# Reading a minibinder's interface, substitution by substitution

The starting design is a 64-residue minibinder that lays two helices against guanosine-3',5'-bis(diphosphate) 3'-pyrophosphohydrolase from Enterobacteriaceae. All structures and binding outcomes here are computed, not measured.

Target sequence, possibly only part of the protein: MYLFESLNQLIQNYLPEDQIKRLQQAYLVARDAHEGQTRSSGEPYITHPVAVACILAEMKLDYETLMAALLHDVIEDTPATYQDMEQLFGKALQSW

Starting binder: SREIRVKAKILISGLHVDRAGDRLINAIRAGDEEATRRHHRRFMRHLRELIRLAEELMEVRANQ

Here is the predicted structure of the unmutated complex.
């Protein structure tokens, strides 16, 4: 959870609390999906998407883009379903 | 400066990611399997470029 706190500090003042909670859930999903994976430098792989998300949050990119950055390698490199993507992307769950 | 130029590219790339994401979500909601795969590829292409730009900004800052 400490790793997410660096992102949390950046988004507290420009995203609503429900989006922050969803981003925290996306972080936990990404962390669990990357469990046991390391970068070539030796740190846990989850540090990479979090670092990217922090850069994007400094630029105040929207919540969906931050979510996508956290889940980038889950979407592409791990067996995540489109159903899980829809649940994590708020727009897919906002039915009209 | 290089940092300003990279930041501008990040903002532009973010717009492309957002548009491609909307198209992907619309294809999923429509149940259109072919469009979903097509828009997923486009979304991932734009997202990878955005990530590369964020990594470039990290490198620019580390060399200051």
């Amino acid at each position: 959870m400490y790793l997410f706190e660096s992102l949390n500090q950046l988004i507290q003042n420009y995203l609503p609390e429900d989006q922050i909670k969803r981003l925290q859930q996306a972080y936990l999903v990404a962390r669990d999906a990357h469990e046991g994976q390391t970068r070539s430098s030796g740190e846990p792989y989850i540090t990479h998407p979090v670092a990217v998300a922090c850069i994007l949050a400094e630029m105040k990119l929207d919540y969906e883009t931050l979510m996508a950055a956290l889940l980038h390698d889950v979407i592409e490199d791990t067996p995540a379903t489109y159903q899980d993507m829809e649940q994590l992307f708020g727009k897919a769950l906002q039915s009209w | 400066s290089r940092e300003i130029r990279v930041k501008a590219k990040i903002l532009i790339s973010g717009l492309h990611v957002d548009r491609a994401g909307d198209r992907l979500i619309n294809a999923i909601r429509a149940g259109d399997e072919e469009a979903t795969r097509r828009h997923h590829r486009r979304f991932m292409r734009h997202l990878r470029e955005l990530i590369r730009l964020a990594e470039e900004l990290m490198e620019v800052r580390a060399n200051q």

The binder's second helix supplies most of the interface. Its M44, L47, L50, I51, A54 and M58 form a nonpolar stripe over target residues including V52, I55, A68, H72 and I75. Binder E55 hydrogen-bonds to target H48, and binder R61 forms a salt bridge with target E58. On the first helix, K7, I10 and L11 cover the target's M59 and L61.

## Candidate 1: D22V and R38E

Together, D22V and R38E are predicted to make the binder stick more tightly. Neither position had a steady target contact, and E38 still has none, but V22 now rests on target W96. Binder F43 also reaches that tryptophan, and binder I25 meets target L93. Added nonpolar packing is a plausible cause, though the substitutions are not tested separately. Both carry forward into the incumbent, the best design so far.

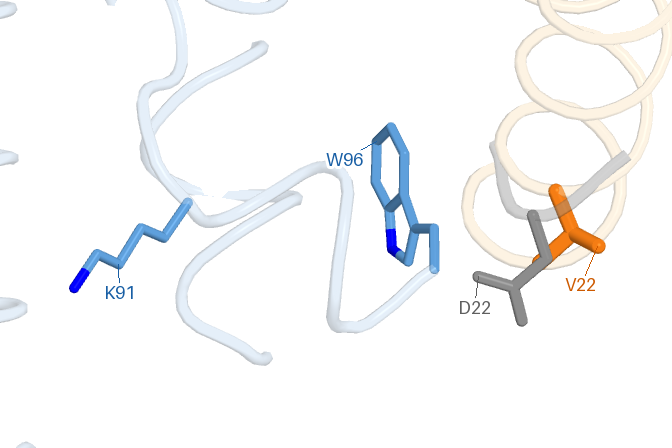
D22V beside target K91 and W96, with the old side chain gray, the new one orange and target residues blue. Here and below, any dashes link polar atoms that lie close in one sampled model; the text goes by what most predictions agree on, which may be fewer bonds.

## Candidate 2: G21K and R61H

The predicted effect of G21K with R61H is strongly unfavorable. Binder G21 only grazed target W96, while R61 paired with target E58. The variant cannot be placed reliably, so blaming a buried lysine or a lost salt bridge is conjecture.

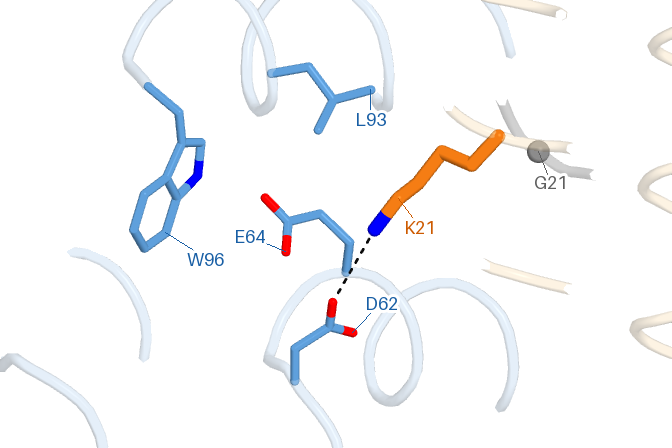
G21K with target D62, E64, L93 and W96.

## Candidate 3: G21L

Carrying G21L, the binder is expected to attach more firmly. Where glycine offered no side chain, leucine lies against target E64, F89 and L93. Binder V22 and I25 gain contacts too, although F43 and L57 lose some. Leucine probably fills a largely nonpolar gap, and this candidate becomes the incumbent.

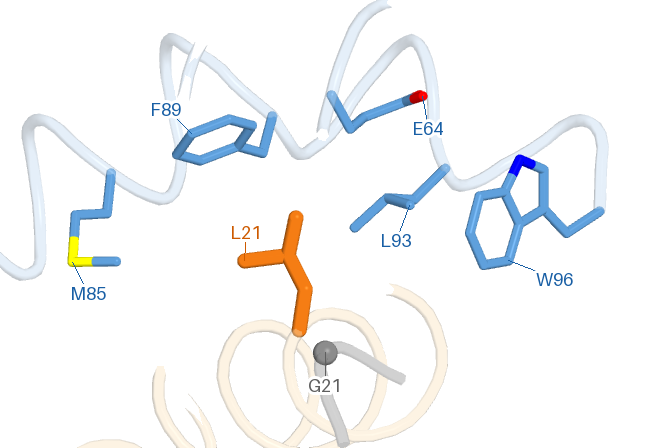
G21L with target E64, M85, F89, L93 and W96.

## Candidate 4: L47M and M58L

With L47M and M58L, predicted affinity falls sharply. Binder position 47 trades target H72 for A69, while position 58 keeps target I55 but loses A51 and V52. Leucine may lack methionine's reach there, but either substitution could be responsible. The incumbent stands.

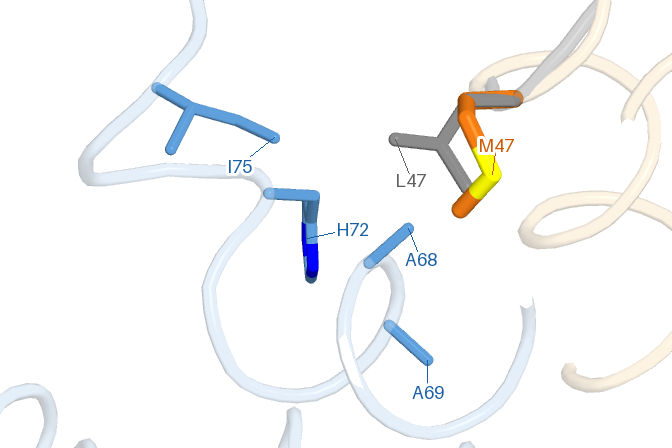
L47M with target A68, A69, H72 and I75.

## Candidate 5: I28T and R37E

I28T and R37E make the modelled binder stick much less tightly. The smaller, more polar T28 keeps target Y82 but loses E86, and E37 gives up arginine's faint contact with that tyrosine. Binder V22, L24 and I25 also shed contacts, suggesting a loosened first helix.

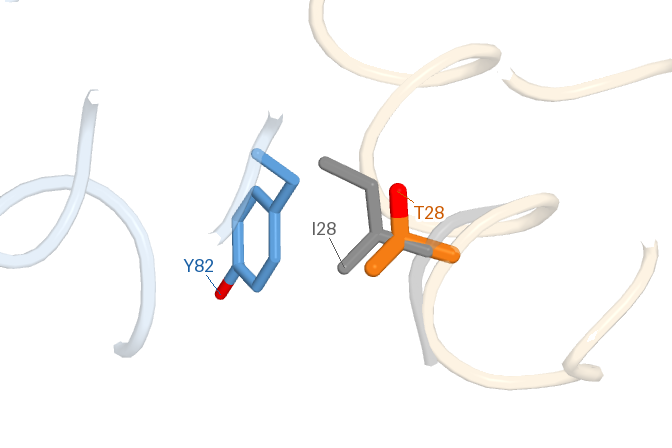
I28T beside target Y82, with the old binder laid onto the new pose.

## Candidate 6: A54Y and M58W

The computed effect of A54Y with M58W is highly unfavorable. Both original residues sat on target I55. The binder now adopts a different pose, with Y54 hydrogen-bonding to the backbone of target I75 and E76, and W58 on target Y82. The rings probably cannot fit the original site, so the new contacts may simply reflect displacement.

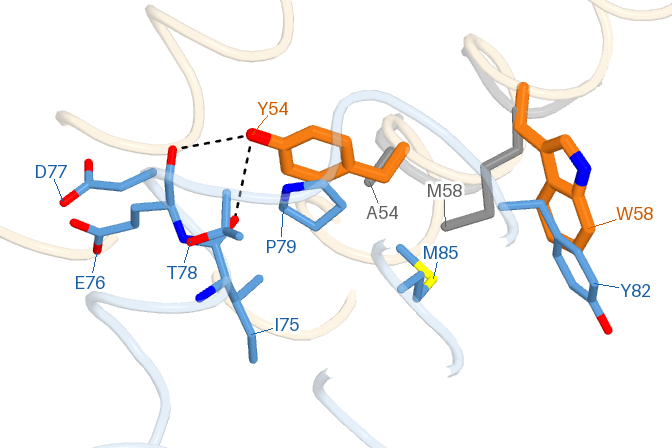
A54Y and M58W with target I75, E76, P79, Y82 and M85, the old binder laid onto the new pose.

## Candidate 7: I10S and E55D

Bearing I10S and E55D, the binder is predicted to attach far less firmly. Serine keeps target M59 but loses L61. Aspartate preserves glutamate's charge but loses the hydrogen bond to target H48, plausibly because it is one carbon shorter. Either loss could matter.

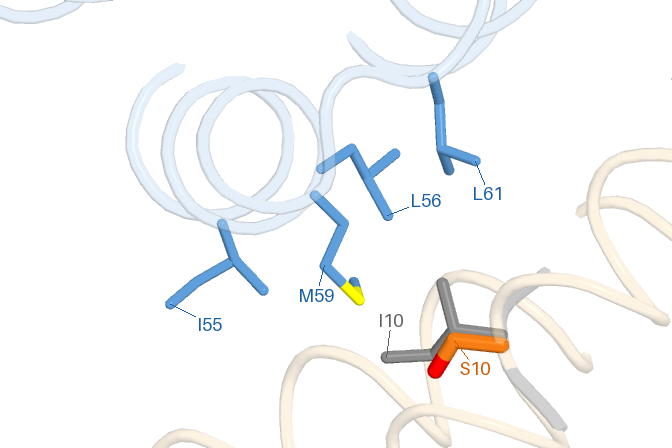
I10S with target I55, L56, M59 and L61.

## Candidate 8: I28L and E55Q

After I28L and E55Q, affinity is expected to drop steeply. Binder I28 lay on target Y82 and E86, and E55 bonded to target H48. Both substitutions look conservative, yet no dependable pose emerges, so contacts cannot explain the drop.

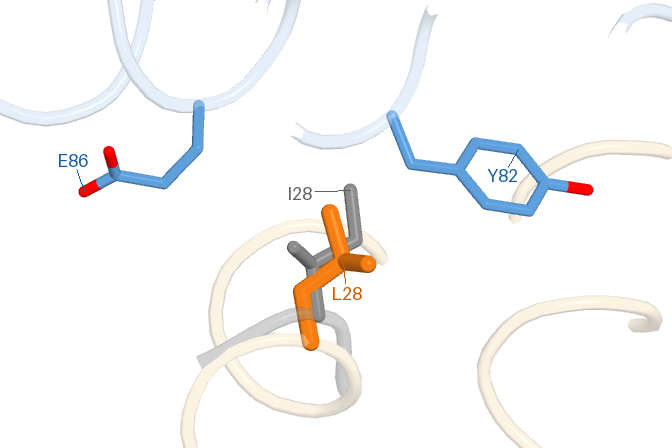
I28L with target Y82 and E86, the variant laid onto the earlier design's pose.

## Candidate 9: R19N and I51L

R19N and I51L are predicted to loosen the binder's grip greatly. Position 19 has no steady partner before or after, and L51 meets the same target V52, A69 and H72 as isoleucine did. Binder H40 shifts and F43 leaves target A68, but these small changes hardly explain the result.

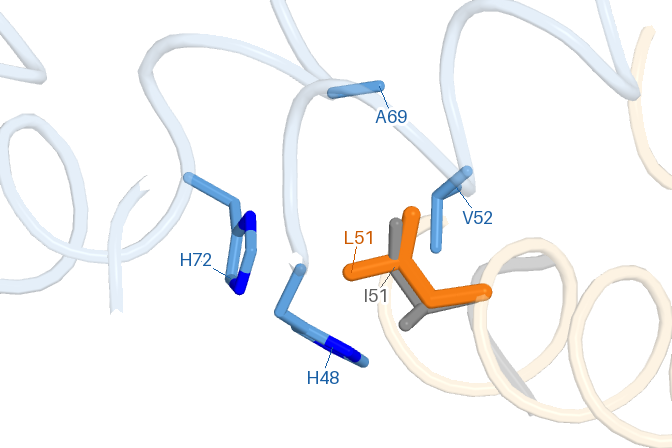
I51L with target H48, V52, A69 and H72.

## Candidate 10: R29N and M44Y

For R29N with M44Y, the predicted effect is very unfavorable. In the incumbent, R29 makes a salt bridge with target E86 and a hydrogen bond to the backbone of target G90. The short, neutral asparagine makes neither. Y44 keeps target I75 and adds E76. The lost polar anchor is a likely cause, though tyrosine's bulk may contribute.

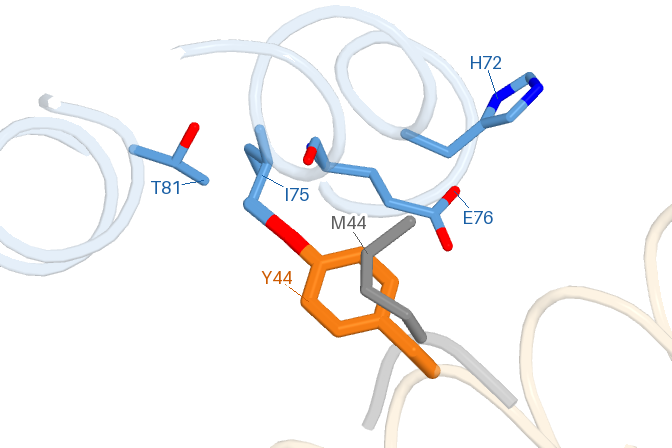
M44Y with target H72, I75, E76 and T81.

## Candidate 11: H40I and R61F

Carrying H40I and R61F, the modelled binder attaches much less firmly. Position 40 moves from target D77 and Y82 to A80 and M85. F61 loses the salt bridge to target E58 and only brushes target I55. Nonpolar side chains may be poor replacements beside these acidic residues.

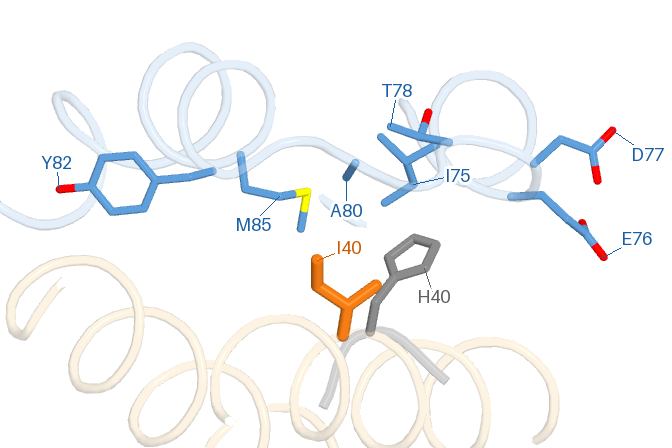
H40I with target D77, A80, Y82 and M85.

## Candidate 12: L11S

With L11S, predicted affinity stays about level. Leucine rested on target M59, which serine scarcely reaches. That contact appears dispensable, perhaps because binder K7 and I10 also cover the methionine. The incumbent keeps L11.

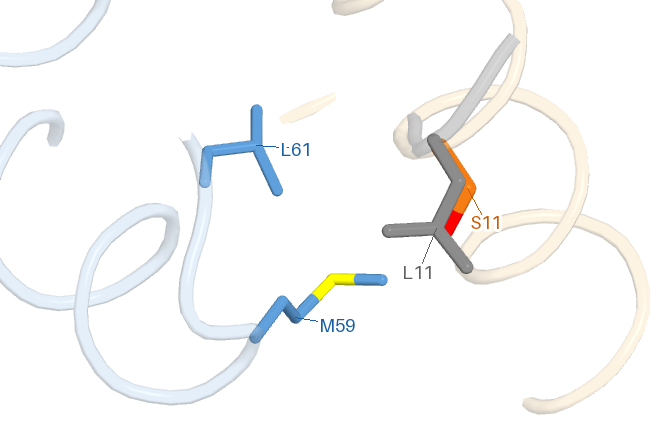
L11S with target M59 and L61.

## Candidate 13: D18M and I28M

D18M and I28M are predicted to make the binder stick more tightly. Binder D18 hydrogen-bonded to target T65 and touched W96, but sat near the like charge of target D62. Neutral M18 instead lies along target D62, E64 and W96. M28 keeps target Y82 and exchanges E86 for M85. Relief of repulsion and better nonpolar packing may both help, and both substitutions enter the incumbent.

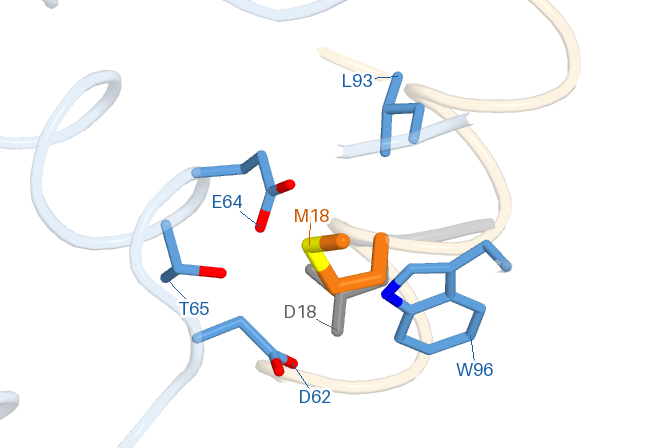
D18M with target D62, E64, T65 and W96.

## Candidate 14: L47Y and E55L

The computed effect of L47Y with E55L is severely unfavorable, and no trustworthy pose results. Tyrosine may crowd the place L47 held against target A68 and H72, while leucine's side chain cannot hydrogen-bond to target H48.

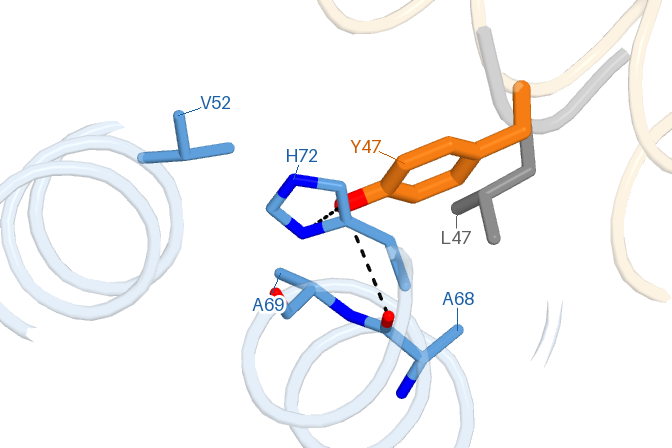
L47Y with target V52, A68, A69 and H72.

## Candidate 15: M18D and R61I

Bearing M18D and R61I, the binder is expected to hold far less firmly. Aspartate regains its bond to target T65 but again sits near negatively charged target D62. Isoleucine forfeits the salt bridge to target E58. Both plausibly worsen the electrostatics, so this reversal does not isolate M18's worth.

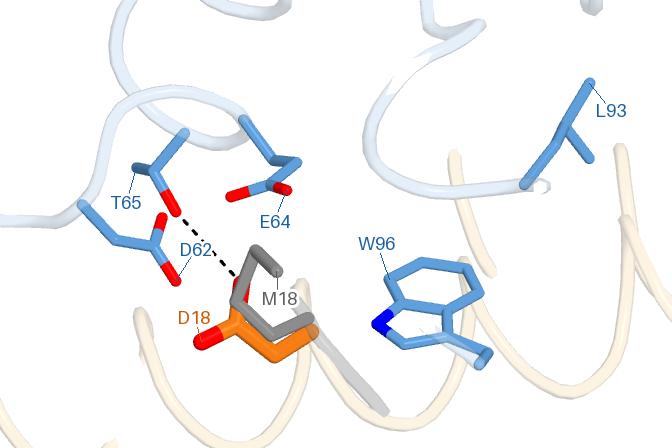
M18D with target D62, E64, T65 and W96.

## Candidate 16: I10F and E55F

Given I10F and E55F, computed affinity falls heavily, and the binder's placement is uncertain. One ring may be too large for I10's seat on target M59 and L61, and the other cannot reproduce glutamate's hydrogen bond to target H48.

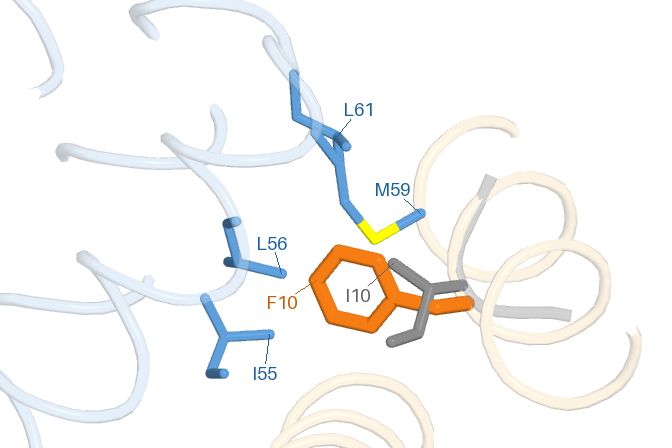
I10F with target I55, L56, M59 and L61, the variant laid onto the earlier design's pose.

## Candidate 17: I10W and A54L

I10W and A54L are predicted to make the binder stick far less tightly. The original residues fitted against neighboring target side chains, I10 on M59 and L61, and A54 on I55. Enlarging both may hold the helices off this surface, but there is no reliable pose to confirm it.

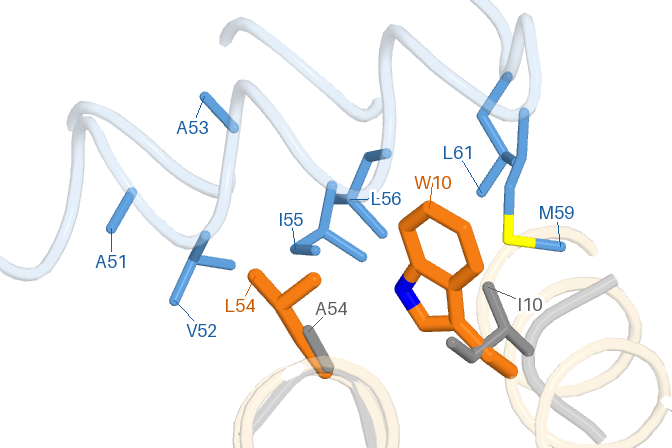
I10W and A54L with target I55, L56, M59 and L61, the variant laid onto the earlier design's pose.

## Candidate 18: L11M and R48K

The predicted effect of L11M with R48K is essentially neutral. M11 keeps target M59 and adds L61, while K48 preserves arginine's salt bridge with target E76. The chemistry changes little, which probably explains the tie. Neither substitution is kept.

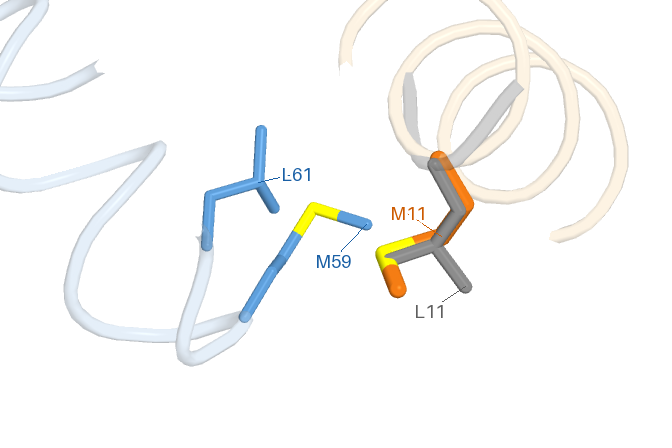
L11M with target M59 and L61.

## Candidate 19: K7R

Carrying K7R, the binder is expected to attach about as firmly as before. Both long, positive side chains lean on target M59, apparently doing the same job. The incumbent stands.

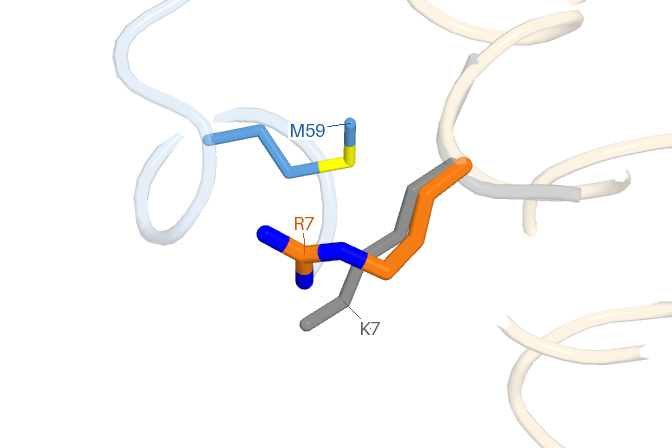
K7R beside target M59.

## What this target wants

The best design is candidate 13, which carries D18M, G21L, D22V, I28M and R38E. It has a confidently modelled interface and is predicted to bind far better than the start.

Final binder: SREIRVKAKILISGLHVMRALVRLINAMRAGDEEATREHHRRFMRHLRELIRLAEELMEVRANQ

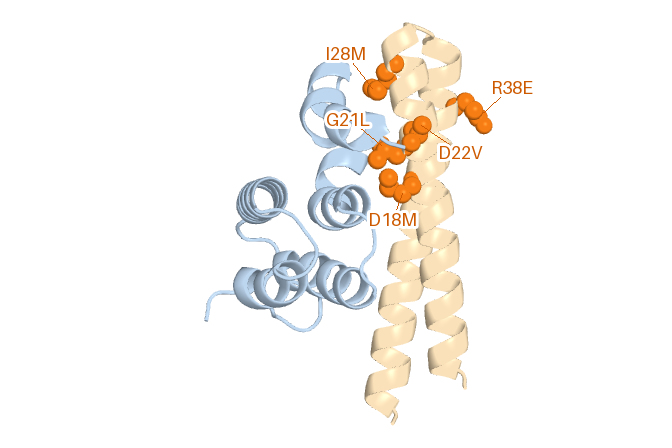
The final complex, with the target pale blue, the binder pale orange and side chains that differ from the start as orange spheres.

The predictions favor nonpolar side chains at binder positions 18, 21, 22, 25 and 28, facing target Y82, M85, F89, L93 and W96. Only leucine at 21 shows its benefit in isolation.

They also favor keeping the original shapes of binder I10, M44, L47, I51, A54 and M58, along with the polar pairings: binder R29 with target E86, binder E55 with target H48, and binder R61 with target E58. Every candidate altering one of these binder residues fares far worse, although each carries two substitutions, leaving individual blame uncertain. Binder positions 7 and 11 look more tolerant, and either arginine or lysine at 48 can pair with target E76.

The predictions argue against bulky residues at binder positions 10, 47 and 54, an acid beside target D62, and shortening or neutralizing the polar anchors. They favor preserving the second helix's close fit while extending nonpolar contact along the first.